# Designing a minibinder against methylmalonyl-CoA mutase

An arginine projects from a helix of the target, methylmalonyl-CoA mutase, offering a binder a positive charge, hydrogen-bond donors and a long aliphatic stem. Beside it lie nonpolar helix residues and the exposed edge of a β-strand. We follow a 77-residue minibinder as it is mutated against this site. Every structure and every verdict on binding here comes from computation, and none from experiment.

Target sequence: MAKRILIAKPGLDGHDRGAKIVALTLRDAGFEVIYTGLHQTPQQIVKTAIQEDVDAIGLSSLSGSYAVLIPKVMELLKNEKVDIPVIAGGVILQKDVAKLREAGVKEVFGVGTPLSKITEYFKRLLSK

Starting binder: PRTVTTVRYGNTVLIFTRSVEEPDIVTVLLPVNGDDRLRFILDASEVRDSREAFAREIVELRLGEAGDFEITRRIVN

Predicted complex (target, then binder):
Amino acid sequence: MAKRILIAKPGLDGHDRGAKIVALTLRDAGFEVIYTGLHQTPQQIVKTAIQEDVDAIGLSSLSGSYAVLIPKVMELLKNEKVDIPVIAGGVILQKDVAKLREAGVKEVFGVGTPLSKITEYFKRLLSK
Amino acid sequence: PRTVTTVRYGNTVLIFTRSVEEPDIVTVLLPVNGDDRLRFILDASEVRDSREAFAREIVELRLGEAGDFEITRRIVN
């Protein structure tokens, strides 16, 4: 049974090309992928993740609002008592990586990360 | 009723579904061997006025070039 990954873009970030490439790459790697499009709130992301029974959430951000919105996703998941791993990617400042990890984010992929590294990470994360 | 548009380019298939009940939502399916392996759940504005343009973007992201498309549209009740 294929593992299911939700790819979402929180907030008002209109840059979707990279997230689409990641979704296509993960599909080609054998995952089932759900892409919820632009401008998702943390509440919408968590609701979709639970409703679709996803195995992981990938959050893509090229805007500065990730510093508030990604921790909000983590808080909402904790409140729902679900243990769904969250991975972040996009334009994320190095100073913020530690804060995101402290909030519970499993891995942060910056701009320029090879797609094969992202694919290998998800395979290793979800092989259990 | 819902509108189903199928766009084909080589082995790449995109299936666009839009229902009267939720006209602001477009679902785009990219199956693998008949299995729905990638599902886009989008606001209709993200597909704009052209499903062909969205499909071309997806194909170009994967293949690096565009080509000719076969497009089939039907209404399903």

The arginine is target R27, and binder L30, V32, R37 and L38 gather around it. The binder's fourth strand pairs with the target's strand through backbone hydrogen bonds to V33 and Y35, while the binder's helix lies along the target's helix from R17 to D28.

Each design is made from the baseline, the best binder so far, and compared with it. All mutations are in the binder.

## The paired strands and their surroundings

L30Y+L38R underperforms the starting binder in silico. Both binder leucines originally touch target R27, and binder L38 also meets target A23, L24 and V33. The mutant cannot be placed reliably, so its contacts are unknown. A positive charge in a nonpolar patch beside another arginine is a plausible liability, though the tyrosine may contribute.

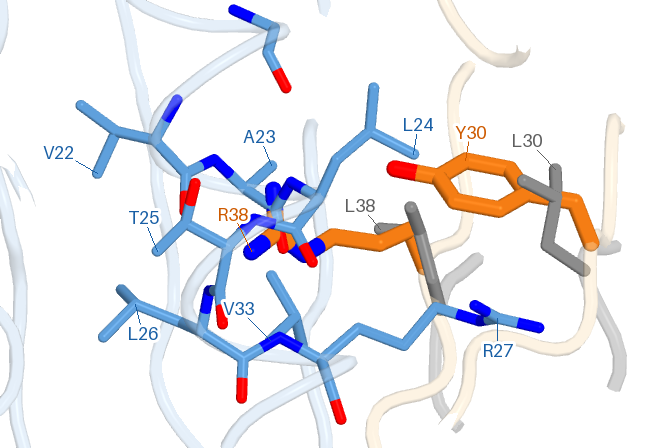
L30Y+L38R is overlaid on the baseline pose near target A23, L24, R27 and V33, with old side chains in gray, new ones in orange and target residues in blue. These views use one predicted model apiece and draw its polar contacts as dashes; some don't hold up in repeat predictions, and the text doesn't count them.

With I41T+F54Q, predicted binding is reduced. In the baseline, binder I41 rests on target I34 and pairs its backbone with target Y35, while binder F54 grazes target K20. No dependable pose emerges, but both replacements are more polar and may weaken nonpolar packing at the interface or within the binder.

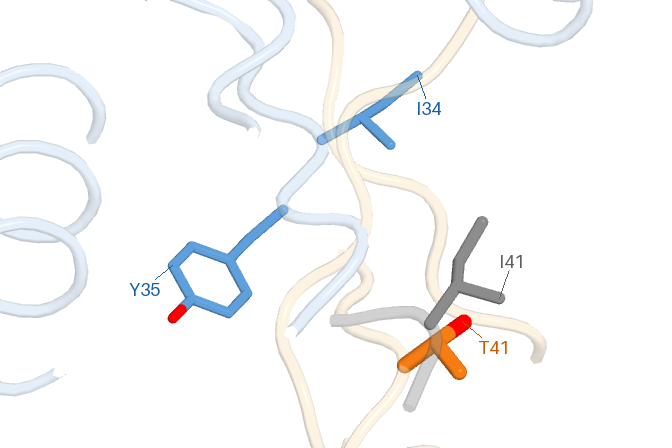
I41T is superimposed on the baseline pose beside target I34 and Y35.

L30W+I41F also underperforms in silico. Aromatic rings replace the side chains that lie against target R27 and I34, and the binding geometry becomes uncertain. Both positions stay hydrophobic, which suggests a problem of size or shape at one or both.

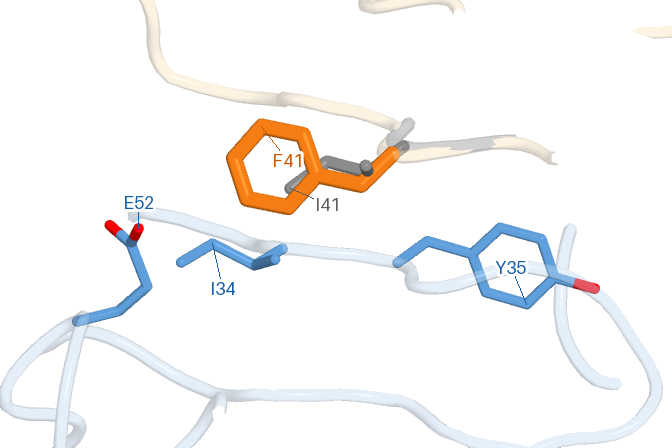
I41F appears with target I34, Y35 and E52.

E22N+E52L reduces predicted binding. Neither binder glutamate, E22 in a loop or E52 in the helix, holds a lasting contact with the target, and the mutant has no trustworthy pose. The contacts do not explain this result.

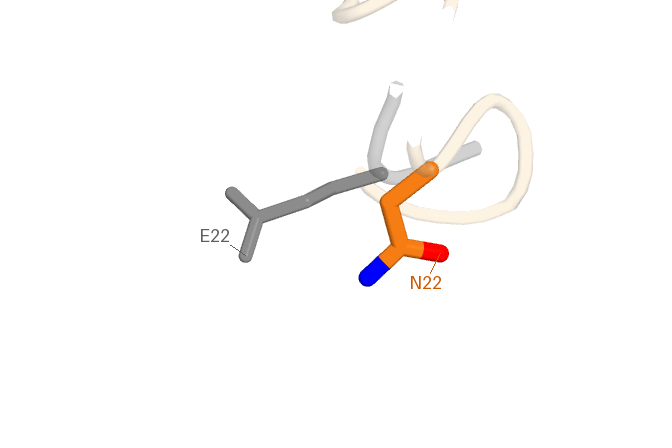
E22N is overlaid on the baseline pose, with no target residue near enough to draw.

P31L+F40M outperforms the starting binder in silico by a wide margin. Binder M40 lies against target Y35, as the phenylalanine did. The larger rearrangement is around target R27, which loses its hydrogen bonds to the binder backbone at positions 30 and 31, gains one at binder D35, and only brushes the new L31. Binder R37 now also packs against target G30, and binder R62 against target D28, while binder L38 leaves target A23.

Removing proline may let the third strand and the following loop settle differently, but this design cannot separate the two mutations. Both are carried forward as the new baseline.

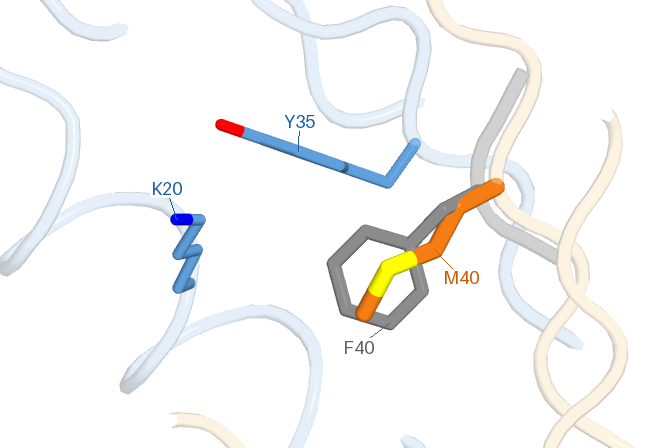
F40M is shown beside target K20 and Y35.

## The fourth strand, its flanking loops and the helix

For L38I+E46D, predicted binding is greatly reduced. Isoleucine at binder position 38 keeps target R27 and V33 but trades target L24 for A23. In the loop, binder E46 packs against target G37 and L38 and hydrogen-bonds to the latter's backbone, whereas the shorter aspartate hardly reaches that leucine. Altered branching and lost reach could both matter, conservative as these mutations look.

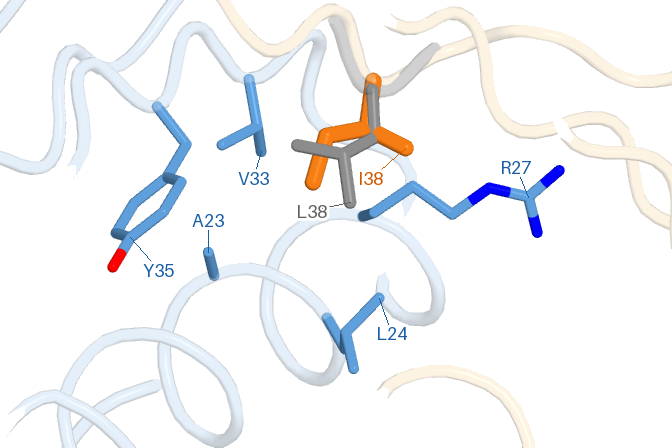
L38I sits among target A23, L24, R27, V33 and Y35.

L38V+F54K underperforms badly in silico and yields no reliable pose. Valine probably cannot span target L24, R27 and V33 as leucine does. The new lysine replaces a ring that, in this baseline, rests on target K20, so it may also bring like charges together.

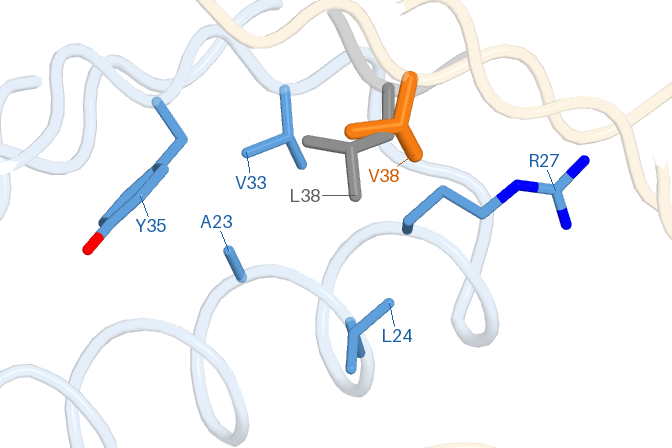
L38V is laid over the baseline pose near target A23, L24, R27 and V33.

Predicted binding is reduced by R37K+F54M. Binder K37 preserves the hydrogen bonds to the backbone of target G30 and V33, while its packing moves from target G30 and F31 to target R27, F31 and E32. Binder M54 only skims target K20. The loss could reflect either the loop's altered fit or the missing aromatic surface.

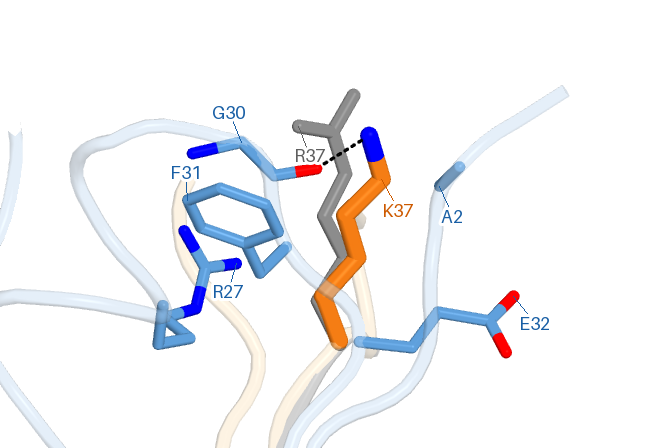
R37K is drawn with target R27, G30, F31 and E32.

F54W+R62M underperforms the baseline in silico. Tryptophan keeps target K20 and reaches target Y35 as well. Methionine stays on target L24 but gives up the arginine's salt bridge to target D28, and binder I58 loses touch with target L24. The added aromatic contact evidently does not offset whatever the pair costs along the helix.

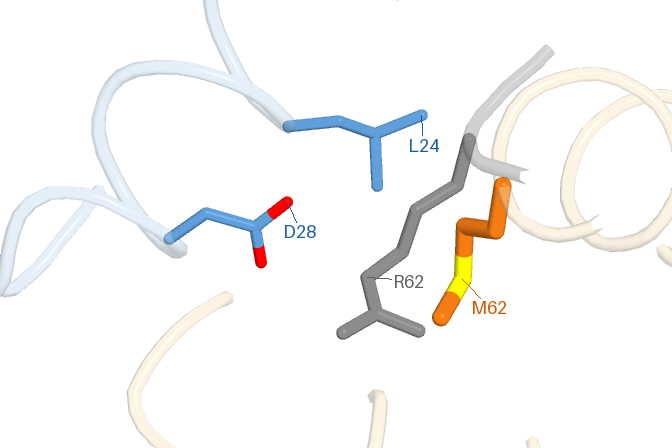
R62M appears beside target L24 and D28.

With L31E+M40V, predicted binding is sharply reduced. Baseline L31 makes only a glancing contact with target R27, and baseline M40 lies on target Y35. A glutamate near an arginine might seem attractive, but the mutant's placement is too uncertain to show any pairing. Valine may be too short to cover the tyrosine, or the charge may be poorly tolerated in the third strand.

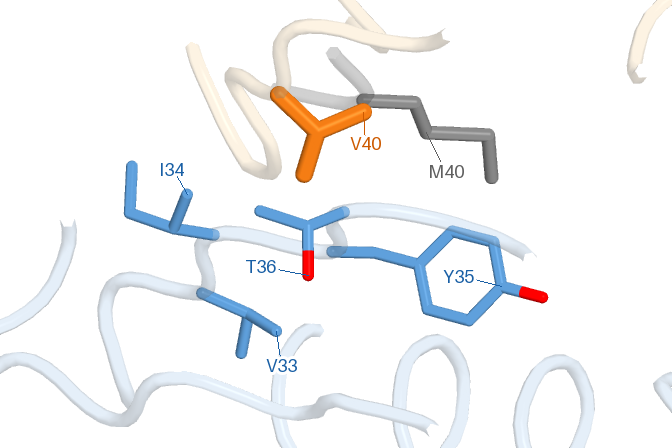
M40V is overlaid on the baseline pose along target V33, I34, Y35 and T36.

L38F+L42I underperforms heavily in silico. Binder F38 retains the leucine's three partners and adds target A23, while binder I42 keeps target Y35 and adds G37. Binder I41 even gains a backbone hydrogen bond to target G37, although binder R37 loses target F31. These contacts do not account for so large a drop. Crowding is one possibility, since touching more residues need not mean fitting them better.

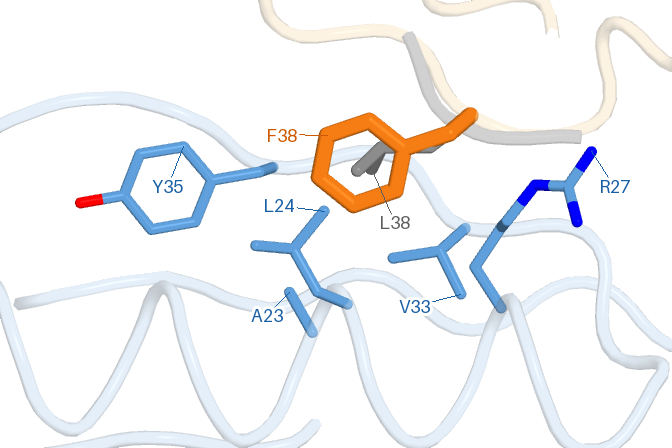
L38F is shown among target A23, L24, R27, V33 and Y35.

## The charged rim of the site

E46K+E57W greatly reduces predicted binding. Binder E46 had held the target loop at G37 and L38, and binder E57 had formed a salt bridge with target K20. Neither replacement keeps a stable contact, and the binder shifts, with its V32 and D35 losing their contacts to target R27. Both glutamates sit near the negative target D16, but their favorable interactions appear to outweigh that repulsion.

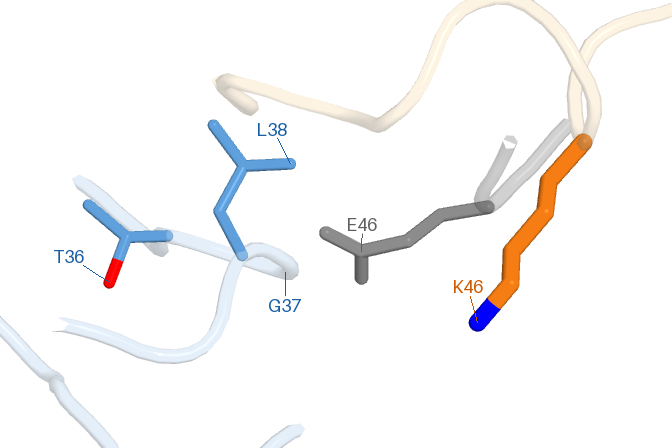
E46K is drawn near target T36, G37 and L38.

M40F+R62M leaves predicted binding essentially unchanged, and the baseline stays. Phenylalanine takes over the contact with target Y35, and the salt bridge to target D28 again disappears. Binder R37 gains hydrogen bonds to the backbone of target R27 and F31, while binder F54 and I58 lose target K20 and L24, respectively. Either the salt bridge matters little, or the phenylalanine compensates for its loss.

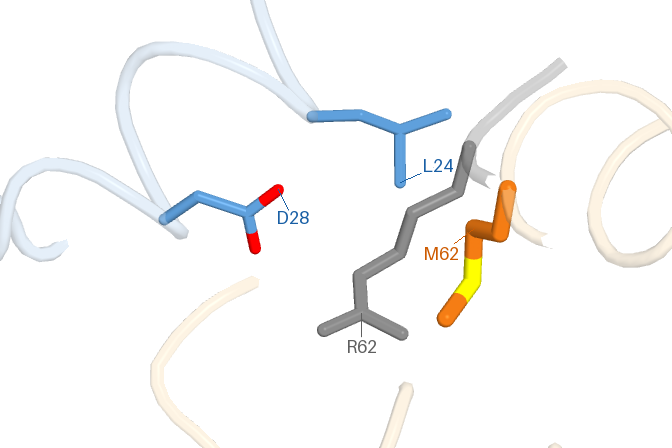
R62M is shown with target L24 and D28.

## The face of the target helix and the neighboring tyrosine

L30F+M40F improves predicted binding. Binder L30 had only grazed target L24 and R27, whereas F30 packs against both. Binder F40 lies on target Y35, and target K20 exchanges its contact with binder F54 for one with I58.

A flat ring plausibly suits the surface formed by a leucine and an arginine's stem. Still, neither mutation is tested alone, so the aromatic pairing at position 40 may share the credit. This design becomes the baseline, keeping P31L and restoring the original F40.

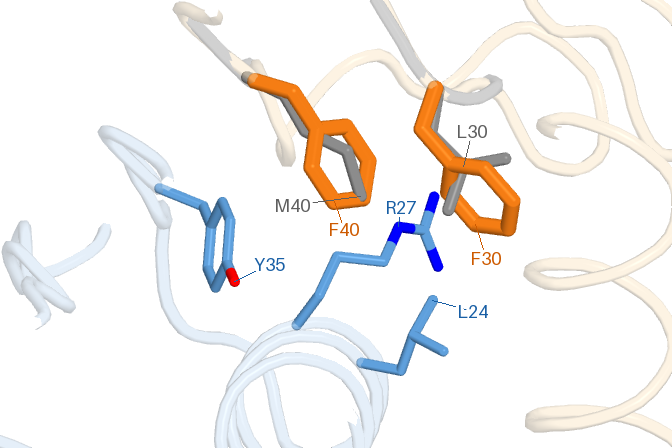
L30F+M40F appears with target L24, R27 and Y35.

V32I+L38E underperforms the new baseline in silico by a large margin. Binder V32 and L38 both lie against target R27 beforehand, and no convincing pose is found afterward. Glutamate could in principle pair with that arginine, but it would also face the nonpolar target L24 and V33. Together with the earlier L38R design, this suggests that neither charge suits the position.

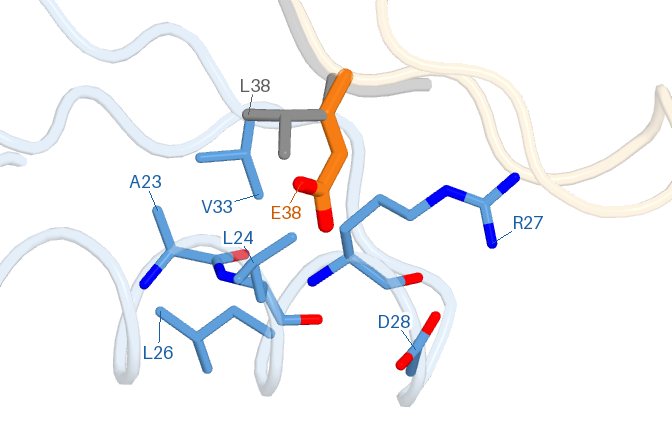
L38E is superimposed on the baseline pose near target A23, L24, R27 and V33.

For L42F+L61Q, predicted binding is strongly reduced. In the baseline, binder L42 touches target Y35, and binder L61 nestles among target R17, K20 and I21. The mutant's contacts cannot be assigned with confidence. A polar amide probably fits poorly against an isoleucine and two aliphatic stems, and the larger ring at position 42 may add strain.

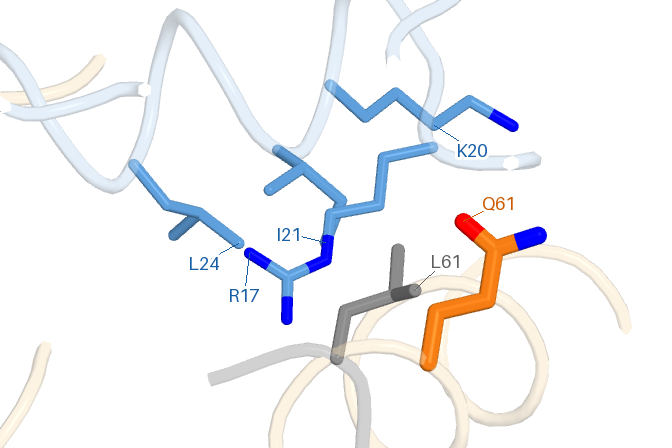
L61Q is drawn among target R17, K20, I21 and L24.

D35R+L61Q likewise underperforms severely in silico. Binder Q61 keeps target R17 but loses K20 and I21, which supports the idea that leucine fills this patch better. Binder R35 retains the backbone hydrogen bond to target R27 but forfeits the aspartate's salt bridge to it. Each mutation thus removes an interaction, and their shares are unknown.

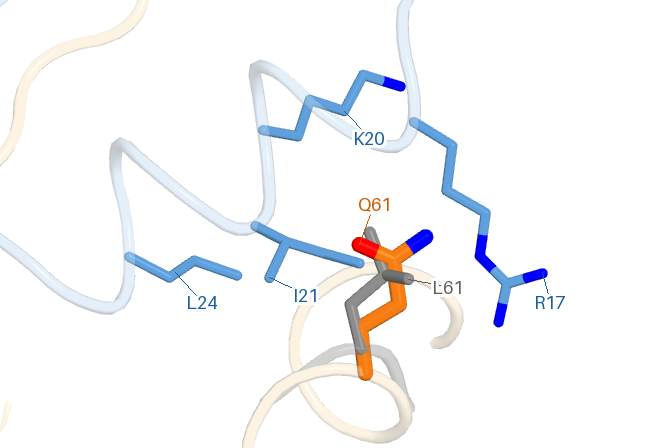
L61Q is shown facing target R17, K20, I21 and L24.

With L38F+F40I, predicted binding is much reduced. The mutations alter neighboring side chains on one face of the fourth strand, which had covered target L24, R27, V33 and Y35. Without a reliable pose we can only infer a cause: too much bulk at position 38, too little reach at position 40, or both.

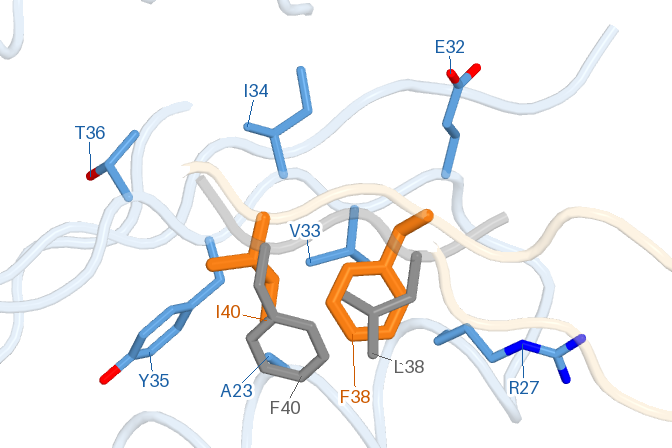
L38F+F40I is overlaid on the baseline pose near target A23, R27, V33 and Y35.

## The interface as a whole

The best design overall carries L30F+P31L relative to the starting binder, which it far outperforms in silico, and its interface is predicted with confidence. F40M was adopted and later reversed, so the overall gain does not require it.

Final binder: PRTVTTVRYGNTVLIFTRSVEEPDIVTVLFLVNGDDRLRFILDASEVRDSREAFAREIVELRLGEAGDFEITRRIVN

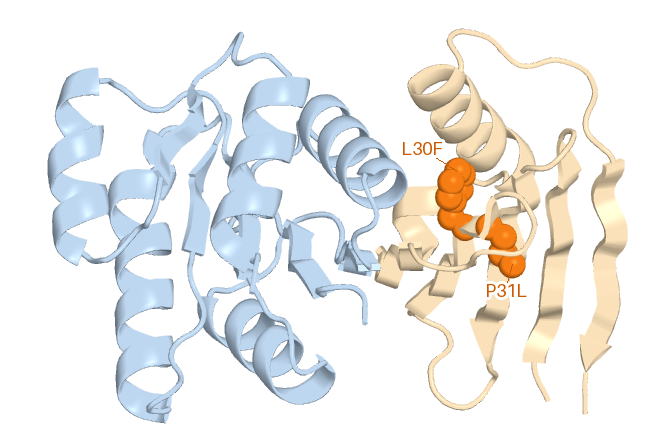
The final complex shows the target in pale blue and the binder in pale orange, with the side chains from L30F+P31L as orange spheres.

The predictions favor a binder that extends the target's sheet, with binder R37, R39 and I41 pairing their backbones with target V33 and Y35. Along this strand they favor leucine at binder position 38, against target L24, R27 and V33, and phenylalanine or methionine at position 40, against target Y35. Nonpolar binder I41 and L42 cover target I34 and Y35.

Around target R27, the preferred arrangement combines binder F30 and V32 for packing, leucine in place of proline at position 31, and D35 for a salt bridge. On the helix, binder I58 and L61 supply nonpolar surface. At the rim, binder E46 reaches the target's loop backbone and binder E57 pairs with target K20, while the need for binder R62 opposite target D28 is less clear.

Because the mutations come in pairs, the warnings are inferences. The most consistent concerns binder position 38, where every design with a charged, β-branched or aromatic replacement underperforms in silico. The predictions also disfavor designs with β-branched residues at position 40, glutamine at position 61, or a replacement for the glutamate at position 46.